User: The target is acyl-coenzyme A thioesterase 13 from Rhabditida, and the binder is a 90-residue minibinder.

Target sequence: MQVKPLTASSERIVCEMVVGPGHVNAKGTLHGGQTASLTDIITARAVGLTIKDQAMASIELSVSYFLPVSLGDVIEITAYVLKLGRNVAFTEAEFRRRSDGKLAAKGRHTLAILPKQPKSDGAKIAQY

Starting binder: DEITFEELKRLLKKQDSKTSKKLKKVLKKFKNKGLSPKEQDKELGKVFSDSGISKTQAGKLVYGIMFVISINADEGYSSSIDYLKSILSQ

Co-folded model of the target and the binder:
């Protein structure tokens, strides 16, 4: 999956993706699981532009789906860093269809920011 | 602290041949080695520390490069590296 970078700052990143054959379900629309994966990845990358020396792990990931996105459409993905705490980052992703500017989906992602040194006895969760 | 992809391209095209050569070597290293984001940031910072550009401009360049390579780190990493290298040869 290749996502084209557009804009970056400490508080948000903007990128875009052309919906290809590998992204769609049998109906020819963007698979909801793909949108969830993009929420996970792109919001983590947004935090990672600031947090470069600590691993991160997903705590919670959710997506609301509003409109279909068809094969060949371009989606604009905006990832916001809503709050960057010492141990937790709260993020959000918006998915807008380039064709009409409408919001097709919104994701939320809460990330744990792990200690710089591996002193934890706890089990690891998904890391970045 | 905002950078656009178009601004990054303009800044990269303005780098002198010495800096461009150093940057290409570092990007090749990123392609071939499993460096952490912190290590990548440090390597990029070294490229620009000797180039004579301001610390502010150097910071923008490092930030923009990290954005481009990180956004596709799972599947598009090598392509993003190659693309950045191609801008420097223009």

Where do they meet?

Advisor: The site combines the target's N-terminal strand, around P5 to A8, with a helical surface bearing I42, R45 and L49 and the loop at K52 and D53. The binder pairs its backbone with that strand, lays helix 4 alongside it, and reaches the loop with helix 3. All structures and binding outcomes here are computed, not measured.

User: With the starting binder as the current lead, what does F5Y+F67W do?

Advisor: This mutant is predicted to bind far worse. In helix 1, Y5 keeps the contacts of F5, including the backbone hydrogen bond to target L6. In helix 4, W67 gains target L6 but loses I13, and binder I71 comes off target P5. Tryptophan may be too bulky here, though either substitution could be responsible.

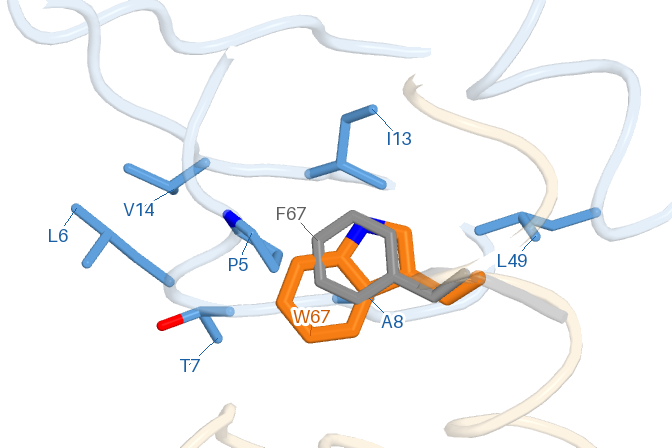
F67W, with the old side chain gray and the new one orange, beside target residues in blue, including P5, L6, I13 and L49. In every panel, a dashed line is a polar contact in that particular model; a bond that most other predictions lack is treated as absent in the text.

User: What about K38M+V68I?

Advisor: Predicted binding is much weaker. M38 in helix 3 still rests against target K52 and D53, but its backbone hydrogen bond to K52 is gone. Position 68 in helix 4 stays marginal, while binder Y83 gains target M1 and binder N72 loses target Q2. The missing bond may reflect a shift in helix 3.

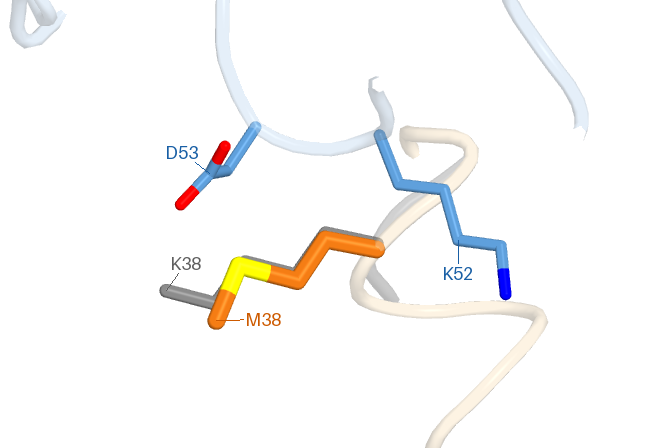
K38M beside target K52 and D53.

User: How does Y63H+F67M fare?

Advisor: It underperforms by a wide margin in silico. In helix 4, H63 lacks the tyrosine's hydrogen bonds to the backbone of target S9 and S10, as well as its contact with A8. M67 keeps target P5, T7 and A8 but misses I13 and L49. Together, the smaller side chains probably cover this surface less well.

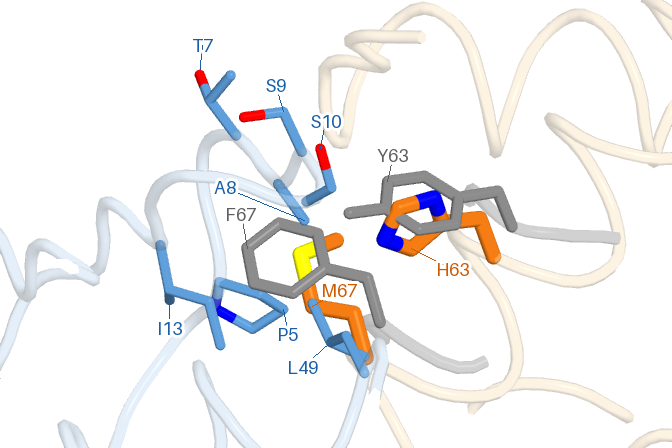
Y63H+F67M near target P5, A8, S9, S10, I13 and L49.

User: And P37Y+D74V?

Advisor: The modelled interaction gets much weaker. Y37 in helix 3 keeps target K52 and adds G48, but valine at loop position 74 cannot form aspartate's salt bridge with target R45. Binder I71 also loses target I42. Both the lost charge pair and the replacement of a rigid proline are plausible costs.

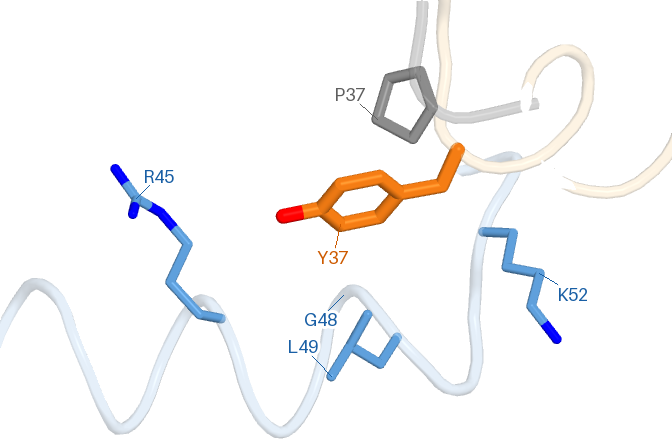
P37Y with target R45, G48, L49 and K52.

User: What happens with M66V+F67Y?

Advisor: The mutant is predicted to bind far worse. V66 in helix 4 gives up a faint contact with target L49. Y67 retains the ring's packing and adds hydrogen bonds to the backbone of target L6, T7 and V14, while binder D41 loses target K52. Burying a hydroxyl means stripping away its water, a cost the new bonds may not repay.

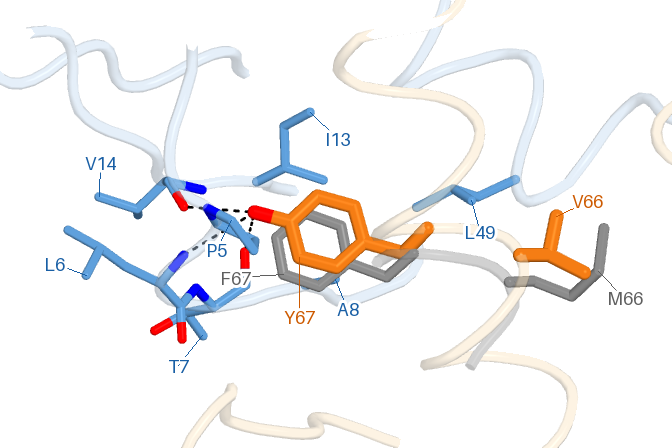
M66V+F67Y near target L6, T7, I13, V14 and L49.

User: What is the effect of T4H+N72K?

Advisor: Predicted binding is weaker. H4, in the binder's opening loop, sits more firmly against target T7 than threonine does. In helix 4, however, N72 packs against target Q2 and V3 and hydrogen-bonds to the V3 backbone, whereas K72 only grazes V3 and P5. A short amide seems better suited to that backbone than a long, charged chain.

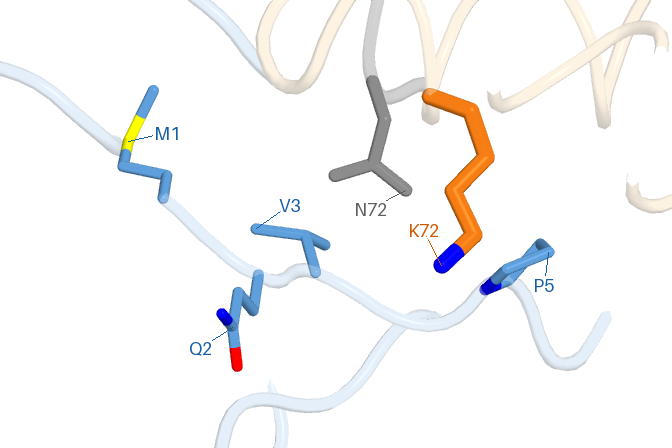
N72K beside target M1, Q2, V3 and P5.

User: How about I71F+D74A?

Advisor: This pair underperforms in silico. F71 in helix 4 keeps target P5 and I42 and adds V3 and C15. Meanwhile, A74 drops the salt bridge to target R45, and binder N72 loses its hold on target Q2 and V3. The extra nonpolar contact apparently does not make up for those losses.

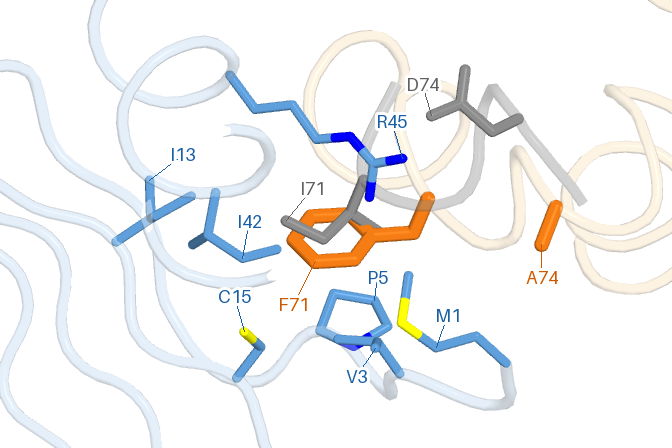
I71F+D74A among target V3, P5, C15, I42 and R45.

User: What does D41F+E75K do?

Advisor: The modelled interaction gets weaker. F41 in helix 3 keeps target K52 and reaches L49, but binder P37 loses that lysine. Loop position 75 only brushes target M1, before and after. Both substitutions remove negative charge, which may be unhelpful facing a site with lysine and arginine.

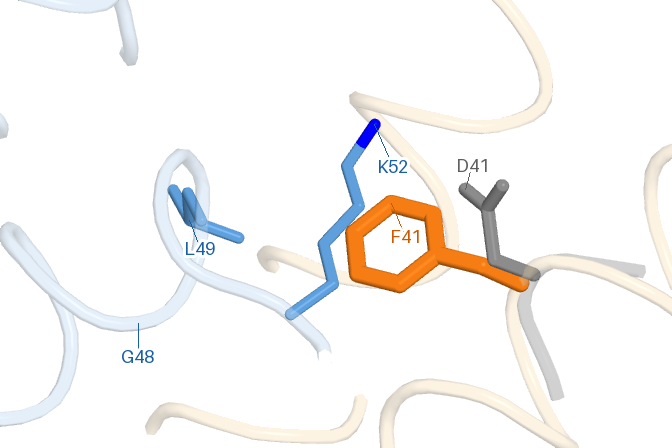
D41F beside target G48, L49 and K52.

User: And F67Y+E75I?

Advisor: It is predicted to bind worse. Y67 again adds hydrogen bonds to the backbone of target L6, T7 and V14. I75 settles against target Q2, which binder N72 leaves. The setback is smaller than with M66V+F67Y, so the partner substitution matters, but in neither mutant do extra hydrogen bonds bring an improvement.

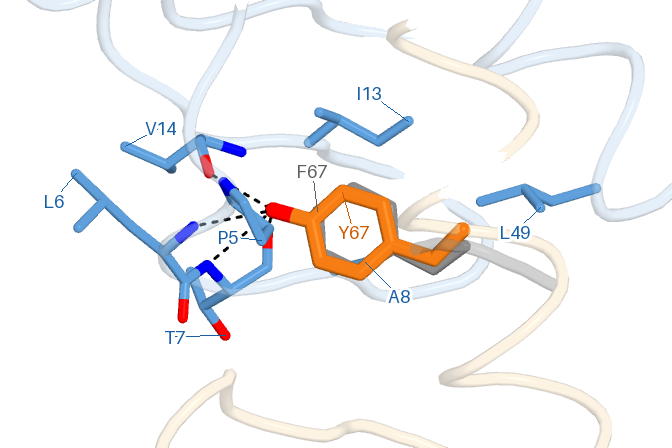
F67Y with target P5, L6, T7, I13 and V14.

User: What comes of T4V+S70Y?

Advisor: Predicted binding is weaker than the current lead's. V4 firms up the contact with target T7, and Y70 in helix 4 keeps the hydrogen bond to target R45, which uses the binder's backbone and needs no particular side chain. Binder N72 stops packing against target V3, but the contacts offer no clear explanation.

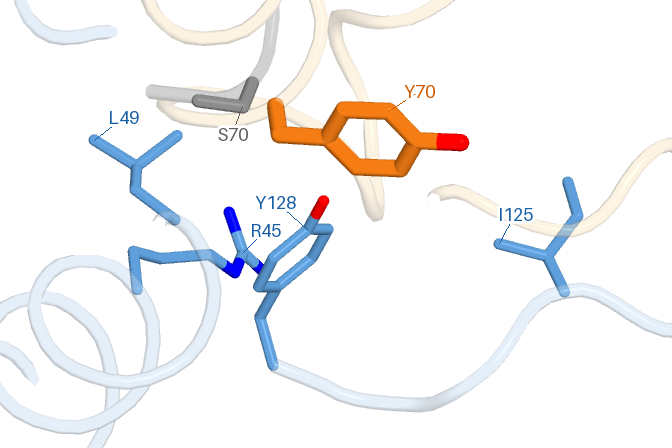
S70Y near target R45, L49, I125 and Y128.

User: How does I71V+E75L compare?

Advisor: It underperforms heavily in silico. The shorter V71 touches target V3 and C15 instead of P5 and I42, and L75 takes over target Q2 from binder N72. Isoleucine's extra carbon may help span the target's strand and helix, though this pair does not isolate that effect.

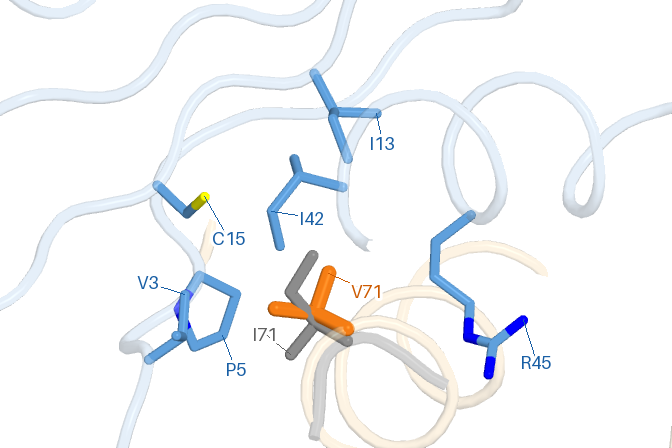
I71V among target V3, P5, C15 and I42.

User: What about T4M+F67W?

Advisor: The modelled interaction gets far weaker. M4 lies more closely against target T7, while W67 again trades target I13 for L6. This time binder I71 loses target I42. Both tryptophan mutants thus disturb I71, a helical turn away, which suggests that the larger ring fits poorly.

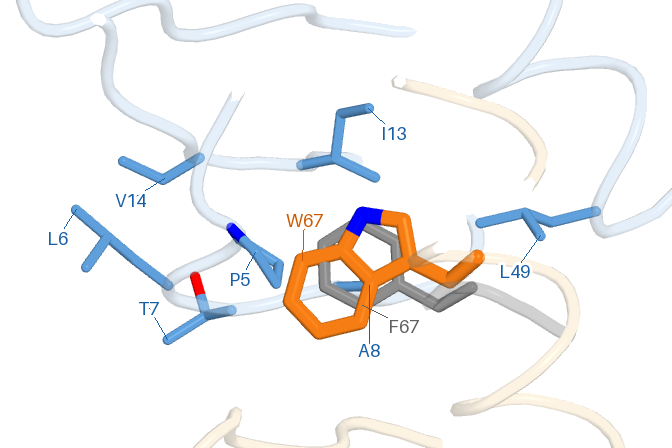
F67W beside target P5, L6, A8, I13 and L49.

User: And F67M+V68I?

Advisor: This mutant is predicted to bind much worse. Here M67 reaches the same target residues as phenylalanine, and I68 still only skims target P5. Binder I71 loses target P5, while binder E75 gains a hydrogen bond to target Q2. A flexible chain may touch the same neighbors without filling the space as a flat ring does, although V68I could also contribute.

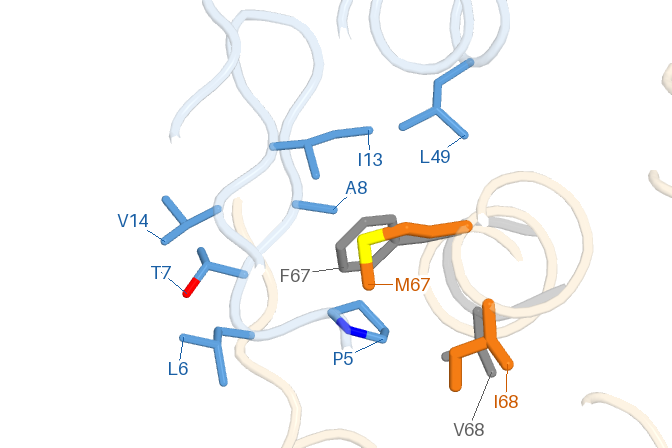
F67M+V68I near target P5, T7, A8, I13 and L49.

User: What does F5M+Y63N do?

Advisor: Predicted binding is stronger, and this mutant becomes the current lead, with both substitutions carried forward. M5 preserves the packing against target P5 and L6 and the backbone bond to L6. N63 gives up the tyrosine's packing and its hydrogen bonds to target S9 and S10, and only grazes L49 and K52. The contacts do not explain the gain, but they show that those bonds are dispensable in this setting.

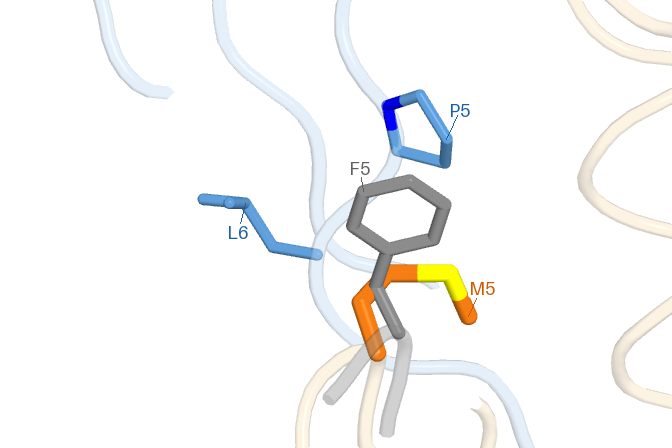
F5M beside target P5 and L6.

User: How does D41E+G76Y fare?

Advisor: It outperforms the current lead in silico and takes its place, so both substitutions stay. In the preceding lead D41 forms a salt bridge with target K52, and the longer E41 retains it. Y76 in helix 5 reaches target Q2, where glycine makes no lasting contact. Binder M66 also gains target K52, while binder E75 stops packing against target M1. Adding surface while keeping the charge pair may account for the joint gain.

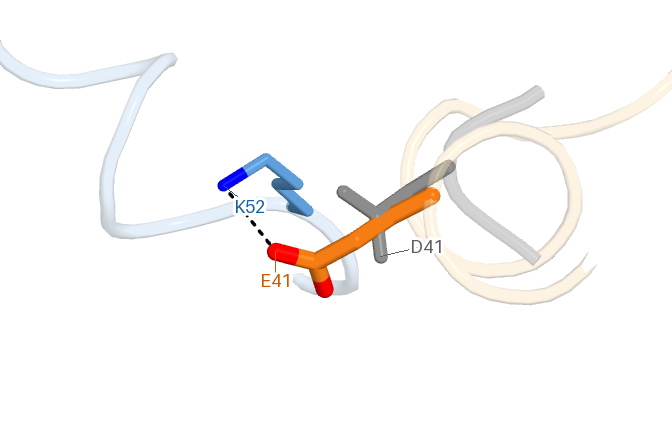
D41E beside target K52.

User: What happens with P37Y+K38S?

Advisor: The mutant is predicted to bind worse. Y37 merely brushes target K52, where proline packs against it. S38 hydrogen-bonds to target D53 but loses the lysine's packing and the backbone bond to target K52. The salt bridge from binder D74 to target R45 also disappears, suggesting that the disturbance spreads beyond helix 3.

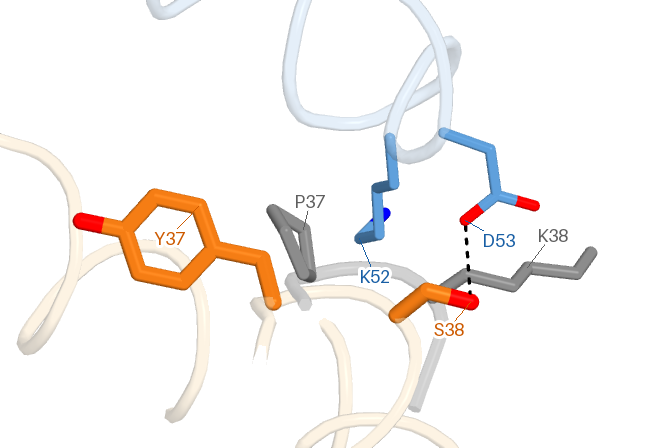
P37Y+K38S with target K52 and D53.

User: And S20A+K38S?

Advisor: Predicted binding is essentially unchanged, and the current lead stays. Position 20 in helix 2 has no stable target contact in either form. S38 touches target K52 but lacks the backbone bond and the contact with D53. Those interactions therefore seem expendable, which points toward P37Y as the main cost in the previous mutant.

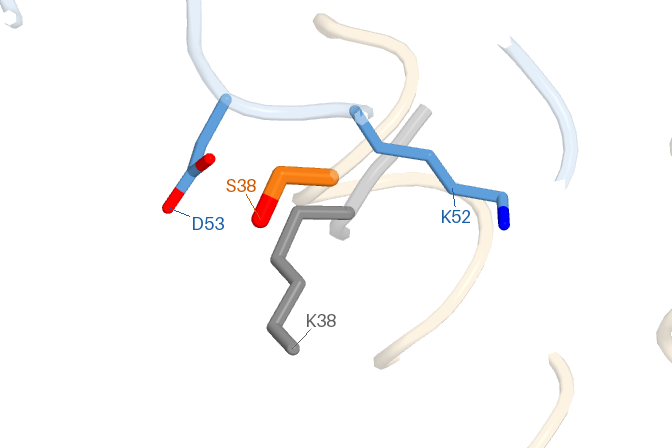
K38S beside target K52 and D53.

User: What is the effect of E2K+E41M?

Advisor: The modelled interaction gets much weaker. In the current lead, E2 in the opening loop pairs with target R12 and rests against T7 and S9, while binder E41 pairs with target K52. The mutant cannot be placed reliably on the target, so its contacts are unknown. Reversing one charge and removing the other plausibly costs both salt bridges.

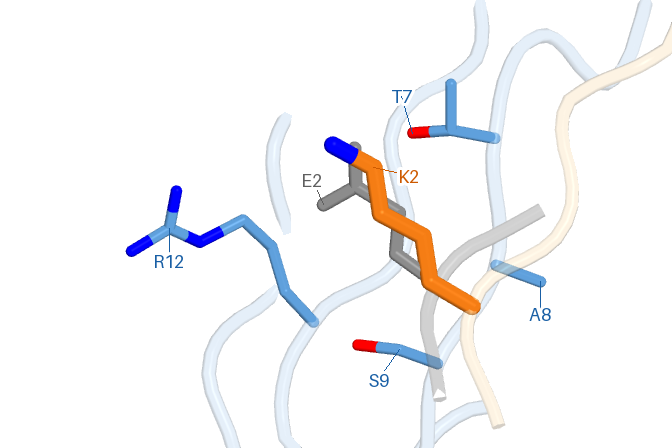
E2K near target T7, A8, S9 and R12.

User: How about M5F+P37Y?

Advisor: It is predicted to bind far worse. Restoring F5 keeps the strand contacts and adds target K4. Y37 leaves target K52 and only grazes R45, and binder K38 and M66 lose target K52 as well. The loosened grip on that lysine is a likely cause, though a cost from M5F cannot be excluded.

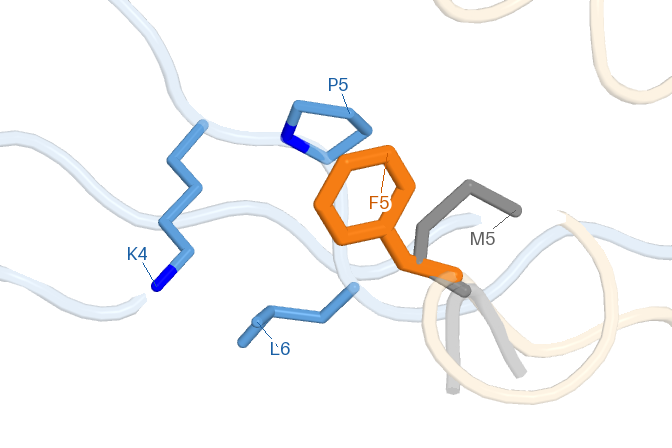
M5F beside target K4, P5 and L6.

User: Which design is best overall?

Advisor: The design carrying F5M+D41E+Y63N+G76Y, which is predicted to bind far better than the start and has a confidently modelled interface.

Its sequence: DEITMEELKRLLKKQDSKTSKKLKKVLKKFKNKGLSPKEQEKELGKVFSDSGISKTQAGKLVNGIMFVISINADEYYSSSIDYLKSILSQ

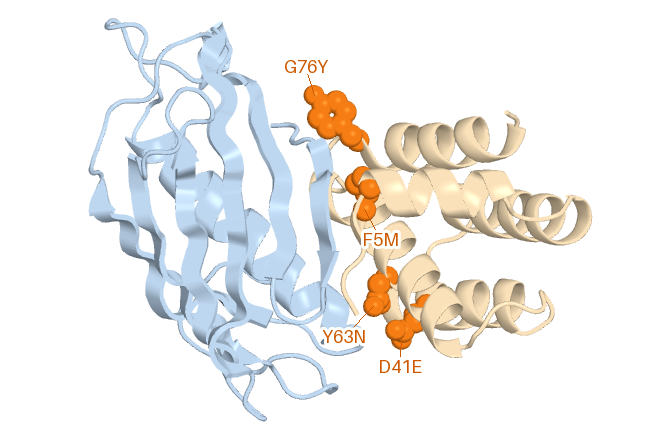
The whole final complex, with the target pale blue, the binder pale orange and the side chains that differ from the start as orange spheres.

User: What does this target want from a binder?

Advisor: The predictions favor a closely fitted hydrophobic center surrounded by backbone hydrogen bonds and acidic side chains. Because the substitutions come in pairs, preferences at single positions are inferences. At the center, binder F67 supplies a plain aromatic ring for target P5, T7, A8, I13 and L49, and binder I71 supplies a branched chain spanning target P5 and I42.

Around it, binder I3 and M5 pair their backbones with target A8 and L6, and binder N72 offers a short amide to the backbone of target V3. Binder E2, E41 and D74 form salt bridges with target R12, K52 and R45, respectively. The predictions also favor proline at binder position 37, methionine at 5 together with asparagine at 63, and glutamate at 41 together with tyrosine at 76. Position 38 appears to tolerate serine.

They disfavor mutants that put tryptophan, tyrosine or methionine at binder position 67, resize I71, place lysine at 72 or tyrosine at 37, or remove the acidic partners of the target's basic residues, even when new contacts appear in exchange.